Q: A phenylalanine followed by a glutamine and two glycines marks a loop beside the helices of this site, on a thioredoxin domain-containing protein from Ochrophyta.

The target is: MSSLFEGVNLVTKDQSPASPPTVTTALLFSSSWCPDCTPFVARLGAMYEEINEDEKKFEVVFVSSDRDAGSMATYMHAKHPGWLAVSYNDPNRDEFKRKFGCCAGSEAATVGVSPRKYGIPALIIMKPDGTVIKESGVKEVEGFQGGEELPESWV

The starting minibinder is: NHRGESIAFAPELAAWVRRKTGQLAAKTIGRLEAGEDTQSVLEDAQKEGFKILFRANRMIHNHLKRIAQ

Backbone model:
Amino acid sequence: MSSLFEGVNLVTKDQSPASPPTVTTALLFSSSWCPDCTPFVARLGAMYEEINEDEKKFEVVFVSSDRDAGSMATYMHAKHPGWLAVSYNDPNRDEFKRKFGCCAGSEAATVGVSPRKYGIPALIIMKPDGTVIKESGVKEVEGFQGGEELPESWV
Amino acid sequence: NHRGESIAFAPELAAWVRRKTGQLAAKTIGRLEAGEDTQSVLEDAQKEGFKILFRANRMIHNHLKRIAQ
């Protein structure tokens, strides 16, 4: 059995097919309707663009809790930088919520997440194959000031 | 000379920051006056604000590395 992303339909912000990440990967659980996610995604997006400006050092894969594919696509187009997402209709979108215990409280019962370890926004740091490096990268994003390297705890 | 480089760097950084924040303010006001959704416009401005801040701090970090050598 190979990597976490094998057989997963990954998409760009334009909803076009994308290849699996080859660098440190941050799995982002978020949605457009989530007030706490708004400032977090703005900061992560700016961090992503700065750290990856000269050379790709990490990737983000968004796992949406949006209520439909259209809302997810609008959110990515308008608010995300050029990172990746699990396609809305791919069963792995909800399977990753179950596997990592991360989802919106309102969907936990319907998706079958028990126990819910984290609400949204959640950020799990992993190797490209899905091996978890850090269960939450939220503090590093919130502490990012610009000019810093990729956090040492993320490699 | 490191002192001379620091003196020239600071006014150049300040000018860059003024230009970028001014451009952001003008763009943000223009979008609101055009009737775009207030929350969405302000969310975009927040993201651009982080980009400006992080780039300015990166410029400071790179300057400090250069003068330390």

How do they meet?

A: Every structure and every verdict on binding here comes from computation, not from experiment. The binder lays its second helix, home to all the positions discussed, across the site. One end meets the target's K79, the middle crosses the target's helical stretch from T38 to E50, and the other end reaches that loop, which begins at F144.

Q: What does L53K do to the binder?

A: It comes out ahead in the prediction and becomes the incumbent, the design that further changes build on. Leucine only grazes the target's Q145, whereas lysine hydrogen-bonds to it. That bond may outweigh both the like charge of target R43 nearby and the loss of binder S40's hydrogen bonds to target K79.

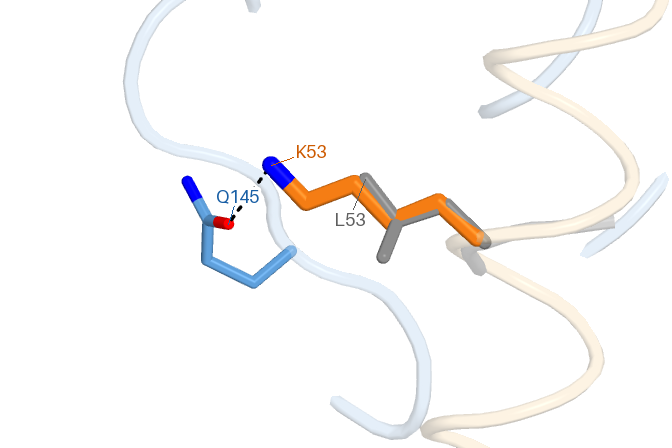
L53K beside target Q145, with the old side chain gray, the new one orange and target residues blue. Throughout, dashed lines are the polar contacts of just the one model drawn; some don't hold up in repeat predictions, and the text doesn't count them.

Q: And H61R on top of that?

A: It is predicted to strengthen binding, and is kept. The local contacts don't explain why, since histidine rests against target G147 and arginine only brushes it. Elsewhere, binder S40 regains its bonds to target K79 and binder K47 meets target G45, while binder N57 leaves target G146.

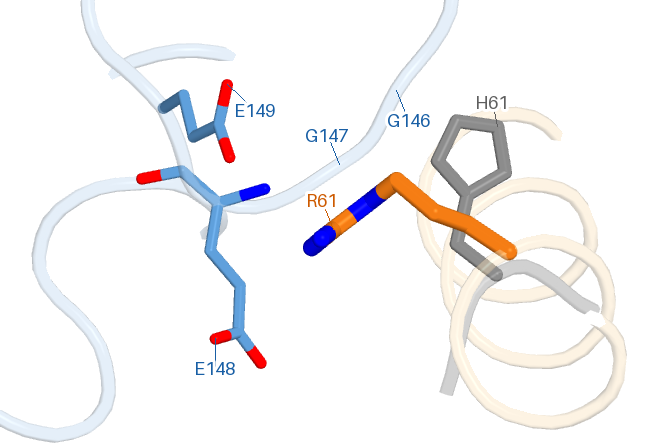
H61R near target G146, G147, E148 and E149.

Q: How does F54M fare?

A: This variant comes out far behind in the prediction. The incumbent's ring lies between the target's helix, at R43, A46, M47 and E50, and its loop, at F144, Q145 and G146. With methionine the binder cannot be placed reliably, suggesting that a flexible chain is a poor substitute for a broad ring.

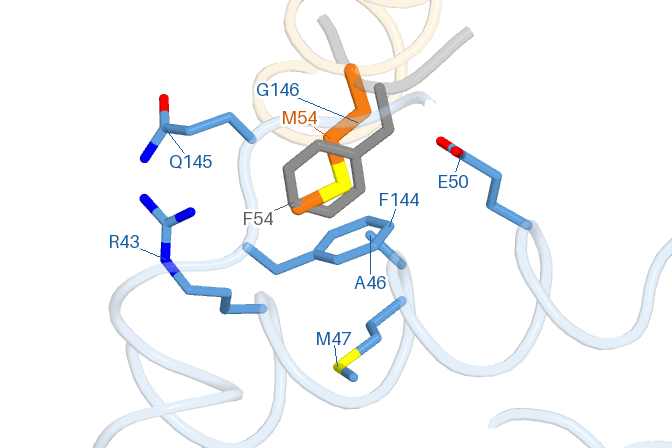
F54M among target R43, A46, M47 and F144.

Q: What about F50E?

A: Binding is predicted to weaken greatly. Phenylalanine covers the target's A42 and R43, and glutamate leaves the binding arrangement uncertain. Although it could in principle pair with arginine, this patch seems to need nonpolar cover.

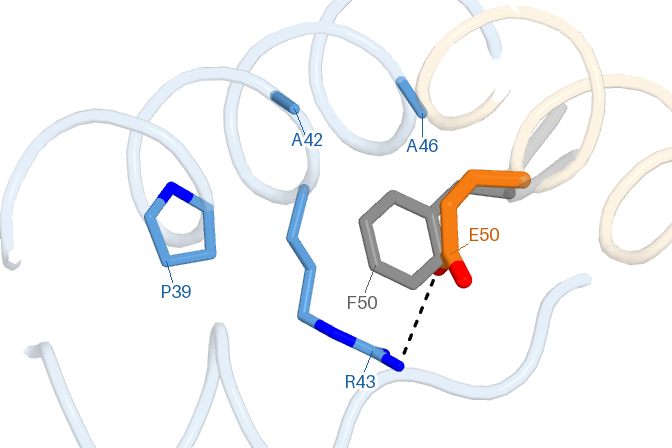
F50E with target P39, A42, R43 and A46.

Q: What happens with F54L?

A: It falls far behind the incumbent in the prediction. The ring's bridge from target helix to loop gives way to no dependable docking, so hydrophobicity alone appears insufficient.

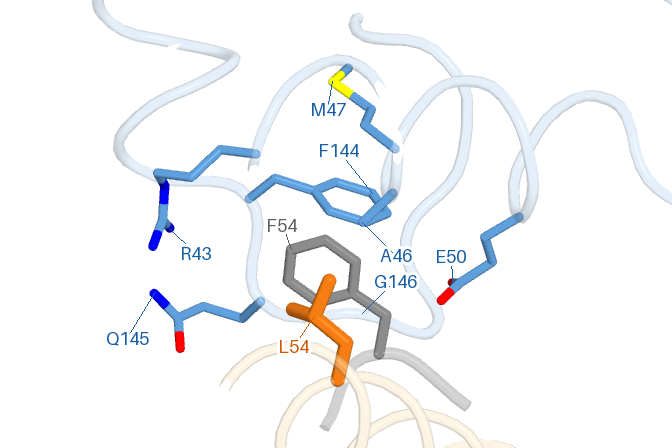
F54L among target R43, A46, M47 and F144.

Q: And K47F?

A: It comes out ahead in the prediction and joins L53K/H61R in the incumbent. Lysine touches target A42 and G45 and forms a salt bridge with E49. Phenylalanine gives up the bridge but extends the packing to target A46, and these small residues plausibly offer a flat bed for a ring. Binder N57 also regains target G146, while some contacts with target E50 disappear.

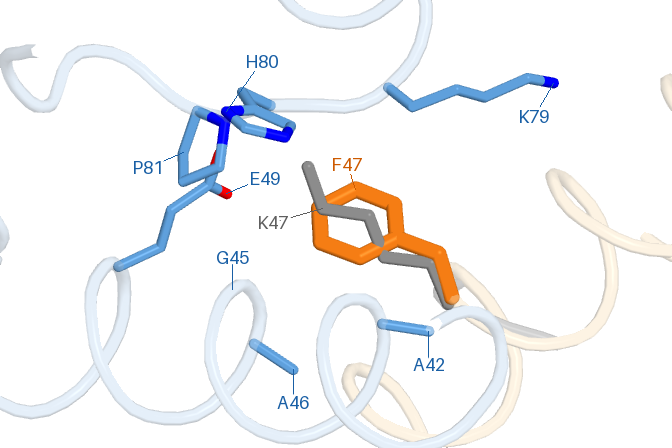
K47F with target A42, G45, A46 and E49.

Q: What does Q46L do?

A: Predicted binding is about unchanged, so the incumbent stays. Glutamine lies against target P39, and leucine reaches target A42 as well, without evident benefit.

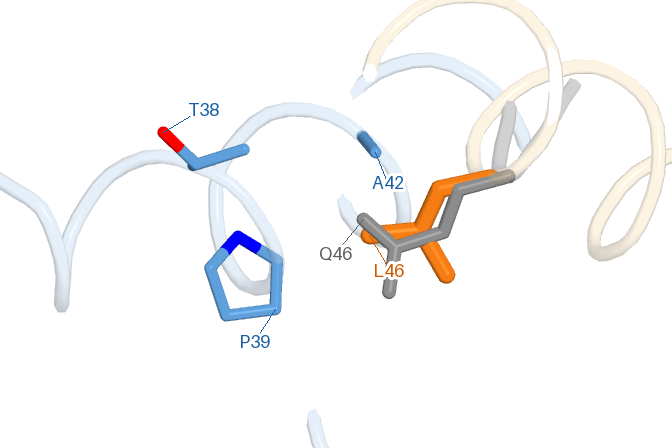
Q46L beside target T38, P39 and A42.

Q: How about S40A?

A: It is predicted to weaken binding. Serine has both backbone and side-chain hydrogen bonding with target K79. Alanine retains only the backbone part, which points to a useful role for the hydroxyl.

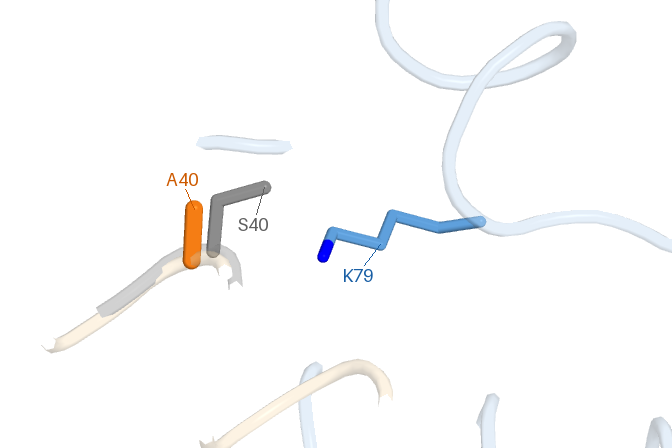
S40A beside target K79.

Q: Where does R61V land?

A: Behind the incumbent in the prediction. In the current complex, arginine lies along target G147 and E148, whereas valine scarcely reaches G147. The short, branched side chain probably covers too little of the loop, even though binder R55 and R58 gain salt bridges to target E50.

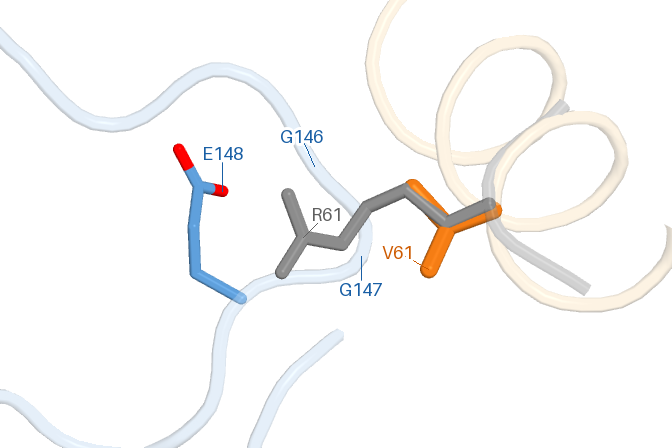
R61V near target G146, G147 and E148.

Q: What follows from K51W?

A: A large predicted weakening of binding. Lysine touches target A46 and pairs with E49, while tryptophan contacts target G45, A46 and E49 without the charge pairing. The binder shifts, and its S40 and E43 lose their polar links to target K79. The bulky ring may gain packing at the price of disturbing the whole helix.

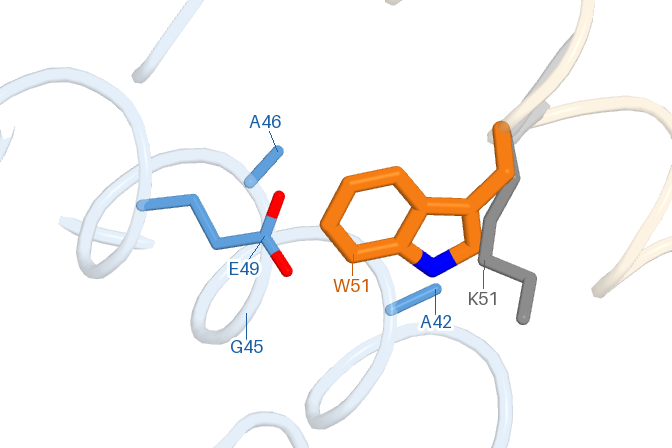
K51W near target A42, G45, A46 and E49, with the old binder laid onto the new pose.

Q: And S40Y?

A: This variant comes out behind in the prediction. Tyrosine leans on target A78 and K79 and keeps the backbone hydrogen bond, but loses serine's side-chain bond to K79. As with alanine, that missing bond is a likely cause.

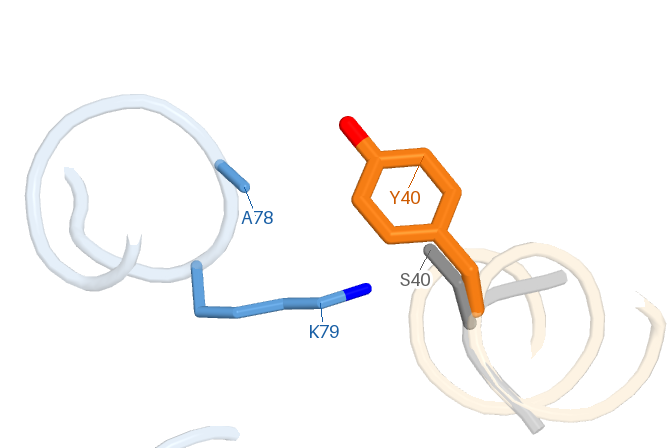
S40Y beside target A78 and K79.

Q: How does F54I compare?

A: It is predicted to weaken binding sharply. Isoleucine holds the target loop at F144, Q145 and G146 but loses the ring's contacts with target R43, A46 and M47, apparently unable to span both sides. Farther away, binder S40 and E43 lose contacts with target K79 and T38, respectively.

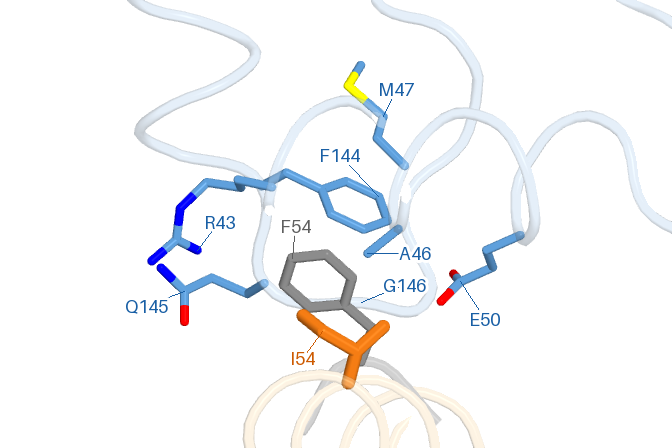
F54I among target R43, A46, M47 and F144.

Q: What about F50L?

A: The prediction puts it behind. Leucine meets target A42 and R43 just as phenylalanine does, though binder Q46 loses touch with target P39. The setback is smaller than with glutamate, consistent with a smaller nonpolar group doing part of the ring's job.

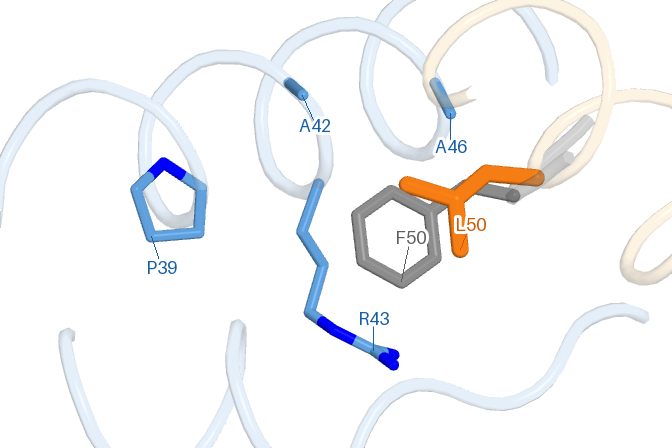
F50L with target P39, A42, R43 and A46.

Q: What does R58P do?

A: It comes out far behind in the prediction. Arginine lies against target E50 and G147 and forms a salt bridge with target E53. With proline, no trustworthy complex emerges. Proline removes the charge and, lacking a backbone amide hydrogen, may also distort the helix.

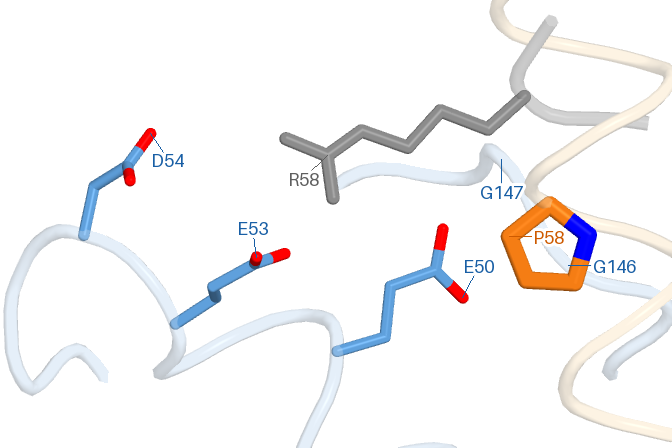
R58P near target E50, E53, D54 and G147.

Q: And R58L?

A: Predicted binding weakens greatly here too. Leucine preserves the contacts with target E50 and G147 but cannot pair with target E53. Since leucine suits helices, the result suggests that the positive charge itself matters beside this acidic patch.

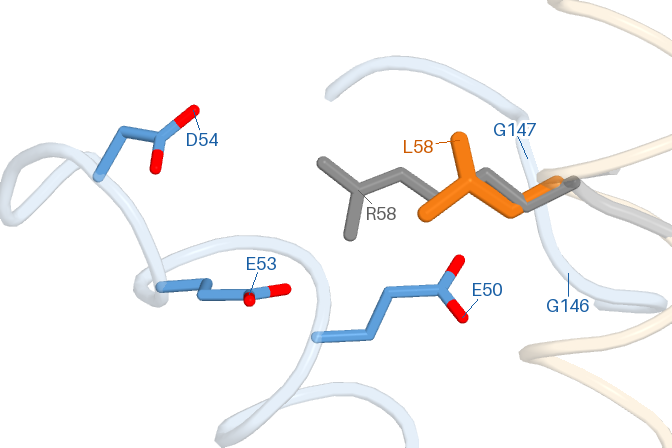
R58L near target E50, E53, D54 and G147.

Q: How does F50K turn out?

A: Far behind in the prediction. Without the ring over target A42 and R43, the binder finds no convincing placement. Repulsion from that arginine may contribute, but glutamate also fares badly, so lost nonpolar cover is the simpler inference.

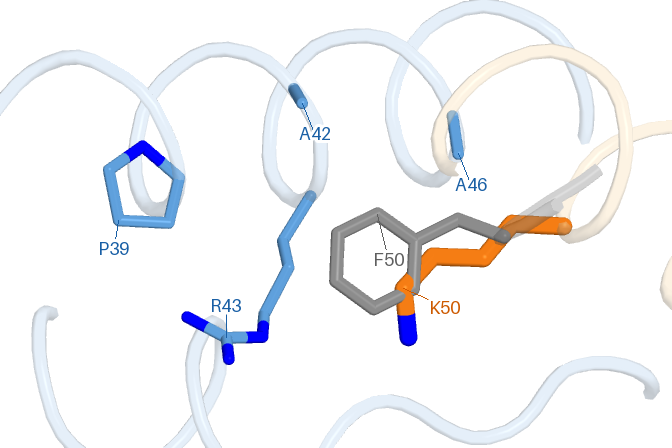
F50K with target P39, A42, R43 and A46.

Q: What is the effect of N57H?

A: It is predicted to weaken binding by a wide margin. Histidine keeps asparagine's contact with target Q145 and the hydrogen bond to its backbone, but loses target G146. Binder R58 and R61 also come away from target G147. The larger side chain may hold the loop off the binder, and new contacts with target E50 do not compensate.

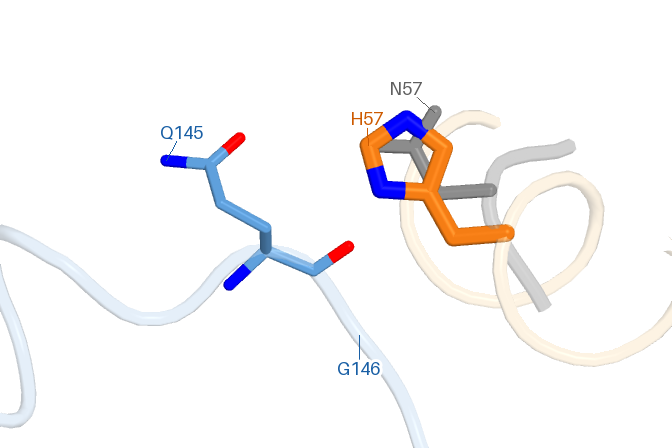
N57H beside target Q145 and G146.

Q: And R61K?

A: It comes out about level in the prediction, so arginine stays. Lysine keeps the contact with target G147, hydrogen-bonds to the backbone of G146 and replaces packing against E148 with a salt bridge. Meanwhile binder F54 loses target M47. Either long, positive side chain seems to serve.

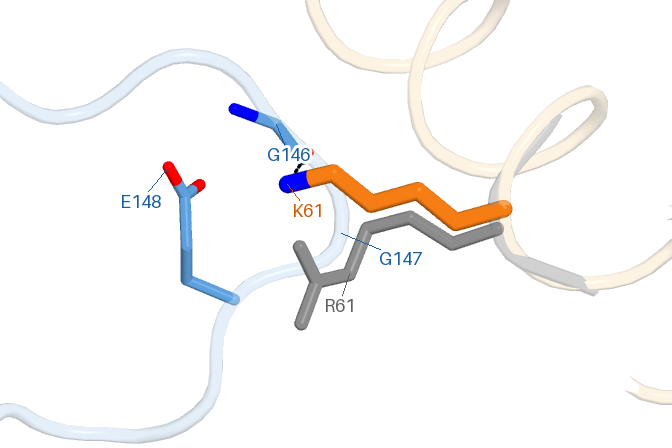
R61K near target G146, G147 and E148.

Q: What happens with F54V?

A: The prediction leaves it far behind. Of the ring's target partners, valine keeps only F144 and G146. The distant losses seen with isoleucine recur, although binder K65 gains a salt bridge to target E149. Valine is probably too small to join helix and loop.

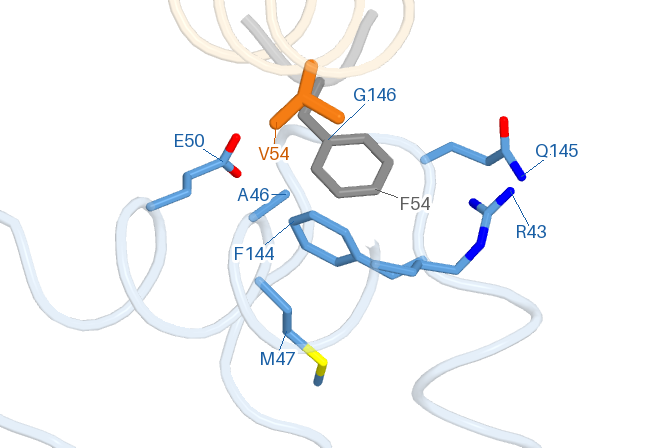
F54V among target R43, A46, M47 and F144.

Q: Which design is best overall?

A: L53K/H61R/K47F, which comes out far ahead of the start in the prediction and has a confidently modelled interface.

Its sequence is: NHRGESIAFAPELAAWVRRKTGQLAAKTIGRLEAGEDTQSVLEDAQFEGFKIKFRANRMIRNHLKRIAQ

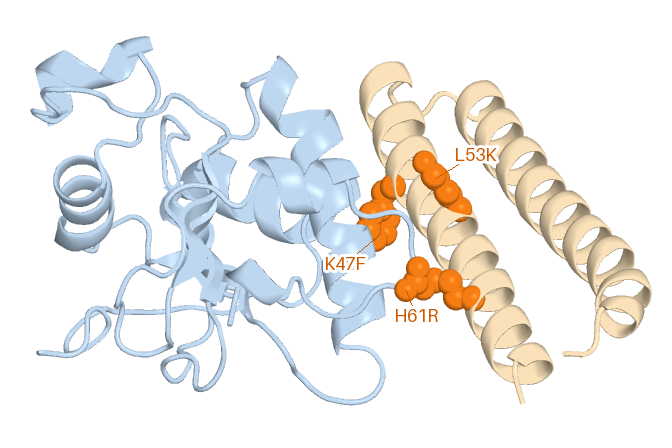
The final complex, with the target pale blue, the binder pale orange and the side chains of L53K/H61R/K47F as orange spheres.

Q: So what does this target want from a binder?

A: The predictions favor a helix with an aromatic center. Binder F54 spans the target's helix and loop, F50 covers target A42 and R43, and F47 lies over the small target residues A42, G45 and A46.

Around that center they favor well-fitted polar side chains on the binder: S40 for target K79, K51 for target E49, K53 and a compact N57 for target Q145, R58 for target E53, and arginine or lysine at position 61 along the loop. Binder position 46 accepts glutamine or leucine.

They disfavor aliphatic replacements for the binder's F54 or F50, either charge at 50, tryptophan at 51, histidine at 57, leucine or proline at 58, valine at 61, and alanine or tyrosine at 40. Extra contacts alone are no guarantee of better predicted binding, especially when they displace those already in place.